# Tuning a minibinder against a bacterial oxidoreductase

The target, an oxidoreductase from the Terrabacteria group, or possibly one domain of it: MARTVADVMTSHPATVEADQPVSVAASLMRDNDTGAVIVNDNGRIKGIVTDRDITVRVTADERGPDTPVRDACSPSVEAVGPDTSIDQAVQLMRTHAVRRLPVVEDGRAVGVVSLGDLAMERDPNSALADISAAEGNR

The starting minibinder, 68 residues long: SAEIDAEQRQVEAEHEEMKKPADEKPFGREIVMLIQAVFRALRRSRSPEVRRFHLLLIRMRIRRFIRQ

Predicted structure:
Amino acid sequence: MARTVADVMTSHPATVEADQPVSVAASLMRDNDTGAVIVNDNGRIKGIVTDRDITVRVTADERGPDTPVRDACSPSVEAVGPDTSIDQAVQLMRTHAVRRLPVVEDGRAVGVVSLGDLAMERDPNSALADISAAEGNR
Amino acid sequence: SAEIDAEQRQVEAEHEEMKKPADEKPFGREIVMLIQAVFRALRRSRSPEVRRFHLLLIRMRIRRFIRQ
Repeated sequence: MARTVADVMTSHPATVEADQPVSVAASLMRDNDTGAVIVNDNGRIKGIVTDRDITVRVTADERGPDTPVRDACSPSVEAVGPDTSIDQAVQLMRTHAVRRLPVVEDGRAVGVVSLGDLAMERDPNSALADISAAEGNR
Repeated sequence: SAEIDAEQRQVEAEHEEMKKPADEKPFGREIVMLIQAVFRALRRSRSPEVRRFHLLLIRMRIRRFIRQ
């Protein structure tokens, strides 16, 4: 039975620089079969950008694929550590209305954990019901 | 451009097919509406590069919806 975020996270996440175009982030999502990419800025993790973020903040605002990732990514989101419990990660997702959290160790992105990952380790009905109406890095 | 037009027709058909099961899936209605927003931008686009970008967004969301 998994007990921490490290047990269920997607390791070795794809990363993009904050000043790169959202088209690069979208291509990374396609190539890595993921809905989220870690955003770096000058060697530090800035956050996560998702395909939903691009749709809502770029495409819906009639901006193009050259839009910098920094303009699409979610506002500052608290990261978790690899030893963070699954229950605490779920509560953070509820509190911040997000479906994904970056996993950081020593300032370095080591993974991404998603609501889907956590639902497989808990009763899916309780977590999904709480987040279904939420907004965020969906 | 003929390739892009064919891809657009394919994803339009897939989007229509997903509307019924969307009521049965978590976030399904939201996903359908987000895809609709991208289609609006796609239809206004003339640049092949911009059209391919929008098709990429649509395909990724459809794929994740089906695998859910």

The site spans two target helices, one running through Val22, Ala26 and Arg30, the other through Asp51, Arg52, Thr55 and Thr59. Nearby target loops supply Asp33, Pro65 and Arg99. The binder meets them with its second and third helices and a loop.

All structures and outcomes here are computed, not measured. Every mutation is made in the template, the best binder so far.

## Trial 1

Is affinity likely to rise or fall with valine in place of Ala41, serine in place of Phe53 and lysine in place of Leu56?

It is predicted to fall sharply. On the template's third helix, Phe53 covers target Val22, Ala26 and Pro65, and Leu56 rests against target Ala26 and Arg30. Losing this nonpolar cover may be costly, but the variant cannot be placed reliably.

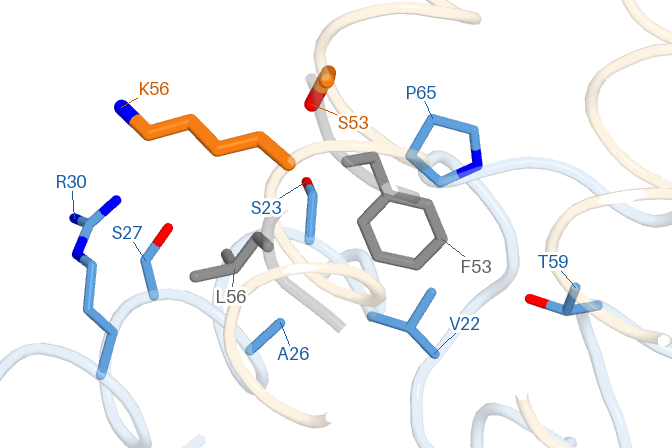
Serine 53 and lysine 56, overlaid on the template's pose near target Ala26 and Pro65, with old side chains gray, new ones orange and target residues blue. In every panel, a dashed line is a polar contact in that particular model; only those that persist from model to model count as bonds in the text.

## Trial 2

Does glutamine in place of Arg67 compromise recognition?

No, predicted recognition is essentially unaffected. A salt bridge from the third helix's end to target Asp33 becomes a glancing contact, so it seems dispensable.

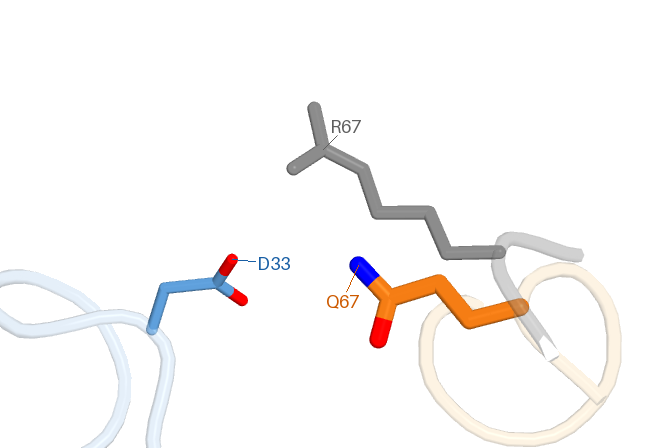
Glutamine in place of Arg67, beside target Asp33.

## Trial 3

What happens to binding with tyrosine in place of Phe53, glutamine in place of Leu56 and histidine in place of Arg64?

It is predicted to drop. Position 53 loses target Ile54, while Gln56 gains hydrogen bonds to target Ala26 and Arg30, and His64 to target Asp51. Such bonds may not repay the cost of stripping water from polar groups.

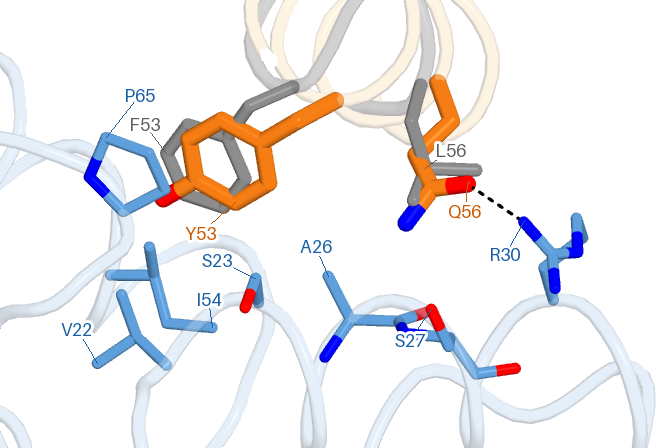
Tyrosine 53 and glutamine 56, near target Ala26, Arg30 and Ile54.

## Trial 4

Do aspartate in place of Phe27, asparagine in place of His54 and lysine in place of Arg61 raise affinity?

No, they reduce modelled affinity. Loop position 27 lets go of target Arg99 and Ser132, and position 61 trades its salt bridge with target Asp51 for a hydrogen bond to target Thr55. Asn54 bonds to target Thr59, and the binder shifts.

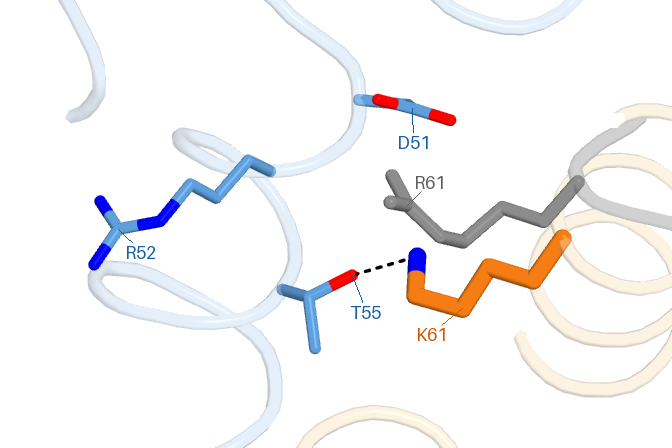
Lysine in place of Arg61, near target Asp51 and Thr55.

## Trial 5

Given tyrosine in place of Leu56, how does binding respond?

Predicted binding decreases steeply. Leucine's packing against target Ala26 and Arg30 disappears, and tyrosine only grazes target Met29 and Thr34. The ring may be too large for this spot.

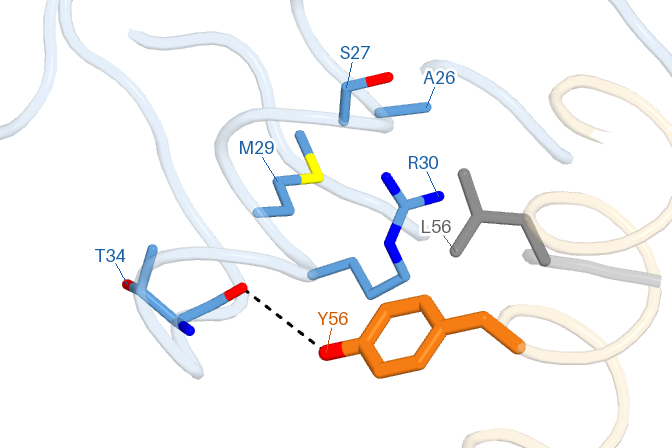
Tyrosine in place of Leu56, near target Ala26, Met29 and Arg30.

## Trial 6

Is affinity gained or lost with tyrosine in place of Phe27, lysine in place of Ala37 and glutamine in place of Val38?

A loss is expected. Tyr27 exchanges packing for a hydrogen bond to the target's Ser132 backbone. On the second helix, Gln38 bonds to target Thr55, but Lys37 finds no stable partner. Binder Arg63 also loses its salt bridge to target Asp33.

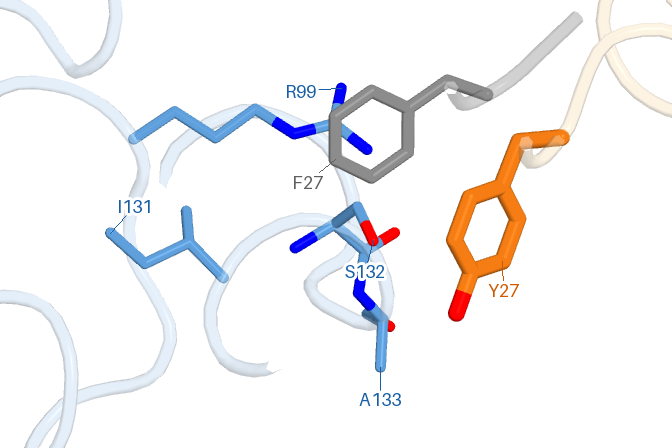
Tyrosine in place of Phe27, near target Arg99 and Ser132.

## Trial 7

Do lysine in place of Glu30, tryptophan in place of Arg61 and proline in place of Arg64 compromise recognition?

Yes, predicted recognition suffers severely, and no reliable pose emerges. Glu30 pairs with target Arg52, Arg99 and Arg138, which would probably repel lysine. Proline may also distort the third helix, though the effects cannot be separated.

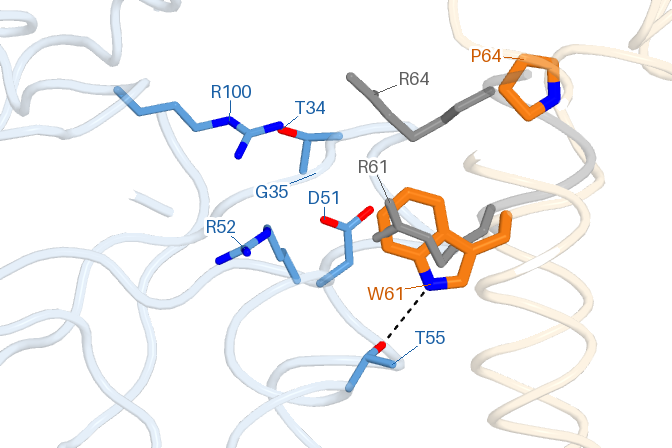
Tryptophan 61 and proline 64, near target Gly35, Asp51 and Arg100.

## Trial 8

What happens to binding with only aspartate in place of Phe27?

Computed binding goes far down. The ring's contacts with target Arg99 and Ser132 vanish, the binder shifts, and its Val38 leaves target Thr55 and Thr59. In this template, the ring apparently steadies the pose.

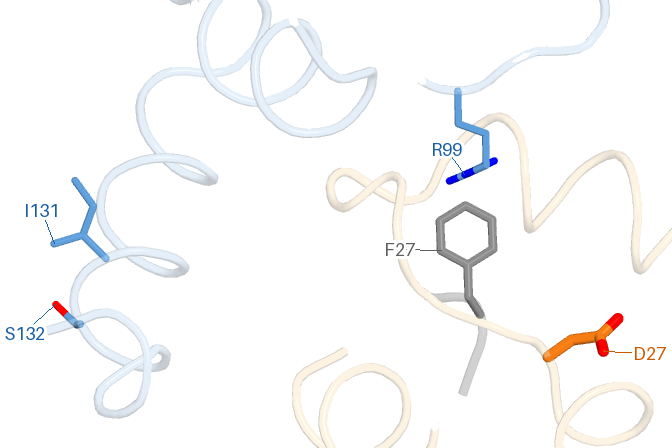
Aspartate in place of Phe27, near target Arg99 and Ser132.

## Trial 9

Is isoleucine in place of Ala37 an affinity-raising mutation?

Yes, predicted affinity improves greatly, and this variant becomes the template. Alanine only brushes target Thr59, whereas isoleucine settles against target Thr55 and Ala60. The larger side chain probably fills a gap beside their methyl groups.

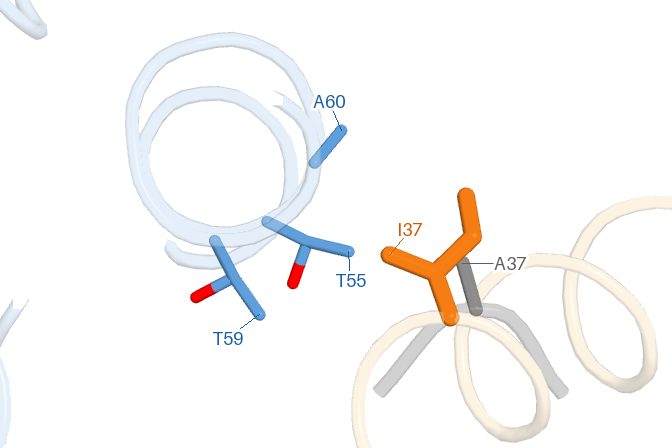
Isoleucine in place of Ala37, near target Thr55, Thr59 and Ala60.

## Trial 10

With glycine in place of Ile37, where does binding go?

It is predicted to decrease sharply. Packing on target Thr55 and Ala60 is lost, and contacts gained elsewhere do not compensate. Flexible glycine may also loosen the helix.

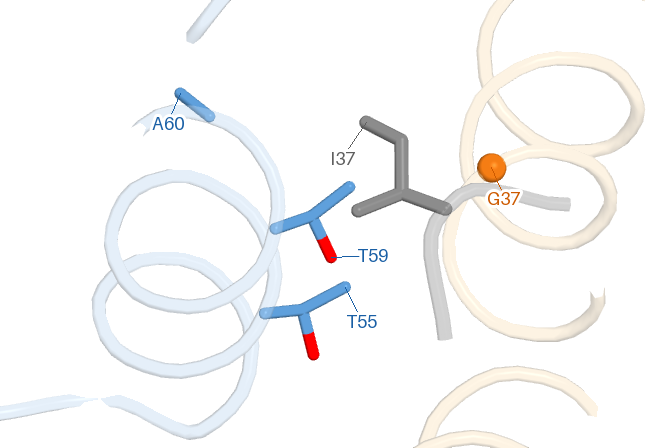
Glycine in place of Ile37, near target Thr55, Thr59 and Ala60.

## Trial 11

Is affinity likely to rise or fall with histidine in place of Pro21, leucine in place of Met60 and phenylalanine in place of Arg61?

It is predicted to rise, and all three mutations join the template. Phe61 gives up the salt bridge to lie against target Asp51, Arg52 and Thr55. Leu60 keeps target Met29 and Arg30, whose backbones now accept hydrogen bonds from binder Arg63. Position 21, in the first helix, makes no lasting contact either way. The ring's broader packing may help, but no mutation is tested alone.

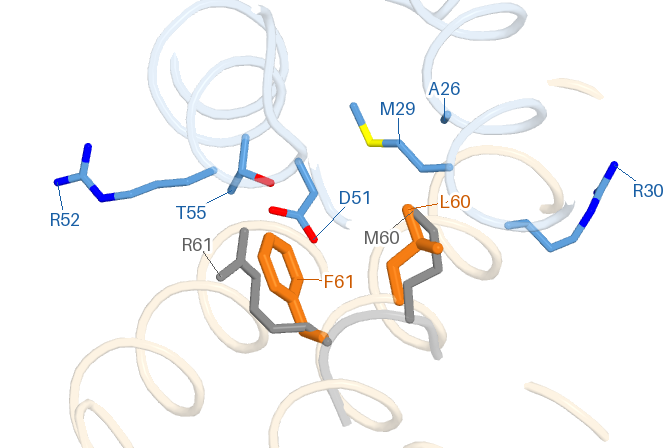
Leucine 60 and phenylalanine 61, near target Met29, Arg30, Arg52 and Thr55.

## Trial 12

Do tyrosine in place of Phe27, phenylalanine in place of Leu34 and histidine in place of Leu56 compromise recognition?

Yes, modelled recognition weakens. Tyr27 stays on target Arg99, Phe34 adds target Val56, and His56 bonds to the target's Ala26 backbone. However, binder Phe61 loses target Arg52 and binder Arg63 loses target Thr34, so the bulkier residues may unsettle their neighbours.

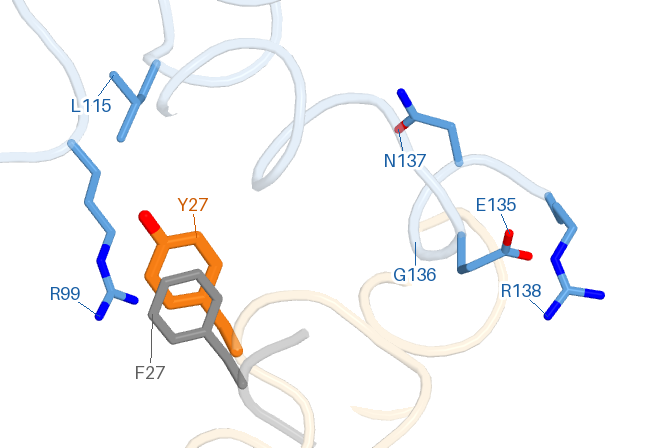
Tyrosine in place of Phe27, near target Arg99 and Arg138.

## Trial 13

What happens to binding with histidine in place of Arg63?

It is expected to stay about level. Arginine's salt bridge to target Asp33 and its bonds to the target backbone give way to a hydrogen bond with Asp33. The richer network apparently adds little.

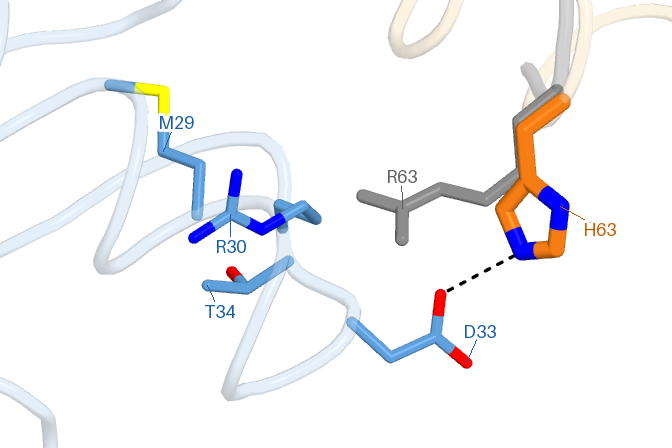
Histidine in place of Arg63, near target Met29, Arg30 and Asp33.

## Trial 14

Does tyrosine in place of Pro26 raise affinity?

No, computed affinity is about unchanged. Neither residue at this loop position holds on to the target, although neighbouring Phe27 gains contact with target Ser132.

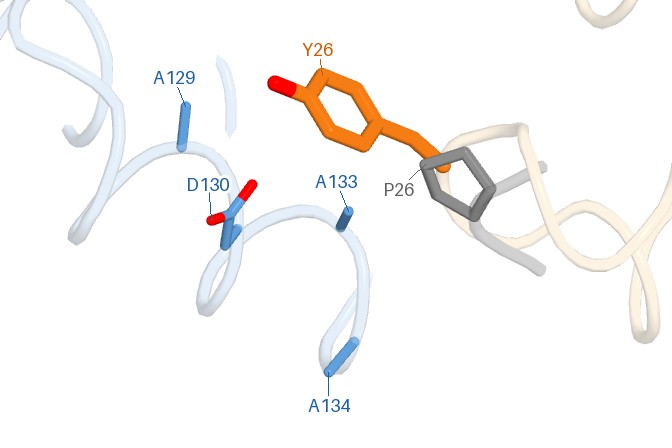
Tyrosine in place of Pro26, near target Asp130 and Ala133.

## Trial 15

If the current template takes aspartate in place of Phe27, what becomes of binding?

Predicted binding roughly holds. Packing on target Arg99 gives way to salt bridges with target Arg99 and Arg138. The contrast with trial 8 suggests that the mutations adopted since then make the pose less dependent on the ring.

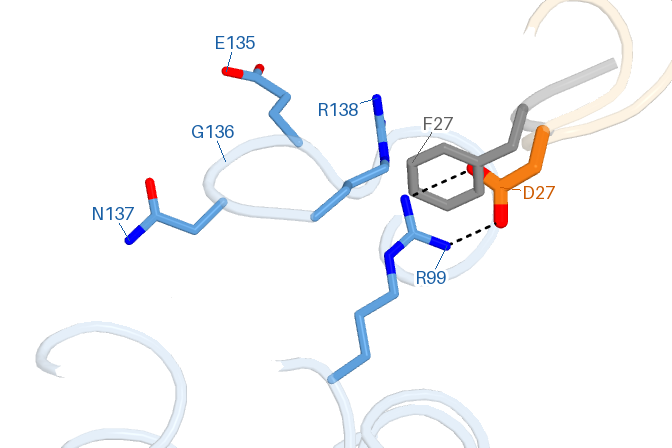
Aspartate in place of Phe27, near target Arg99 and Arg138.

## Trial 16

Is affinity gained or lost with arginine in place of Phe27?

Probably neither, as predicted affinity hardly moves. Ring packing is replaced by a positive charge near target Arg99, and the contacts do not explain why this is tolerated.

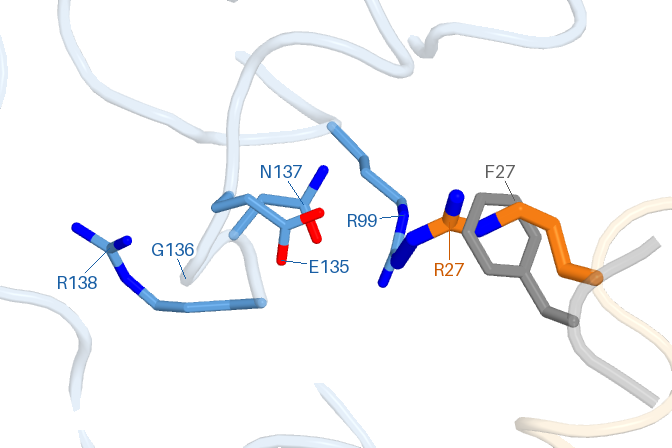
Arginine in place of Phe27, near target Arg99 and Glu135.

## What does this target want from a binder?

The best design carries His21, Ile37, Leu60 and Phe61, and is predicted to bind far better than the start: SAEIDAEQRQVEAEHEEMKKHADEKPFGREIVMLIQIVFRALRRSRSPEVRRFHLLLIRLFIRRFIRQ

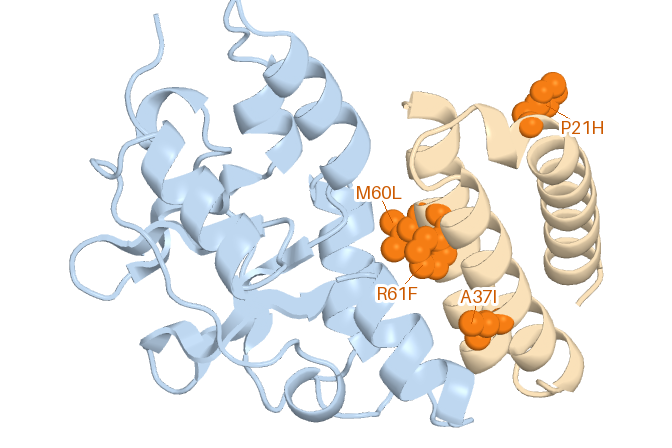
The final complex, with the target pale blue, the binder pale orange and side chains that differ from the start as orange spheres.

The predictions favor nonpolar side chains fitted to the two target helices. The clearest case is binder Ile37, against target Thr55 and Ala60. Leu56 suits target Ala26 and Arg30, while grouped mutations support Phe53, Leu60 and Phe61 less directly. Binder Leu34, Val38 and Leu57 extend this surface, and an acidic residue at 30 complements target Arg52 and Arg99.

Binder positions 26, 63 and 67 tolerate the replacements tried, and position 27 accepts either charge in the final template. The predictions argue against a tiny residue at 37, tyrosine at 56 and, less certainly, a positive charge at 30, proline in the third helix, or polar groups within the nonpolar face, even when they add hydrogen bonds.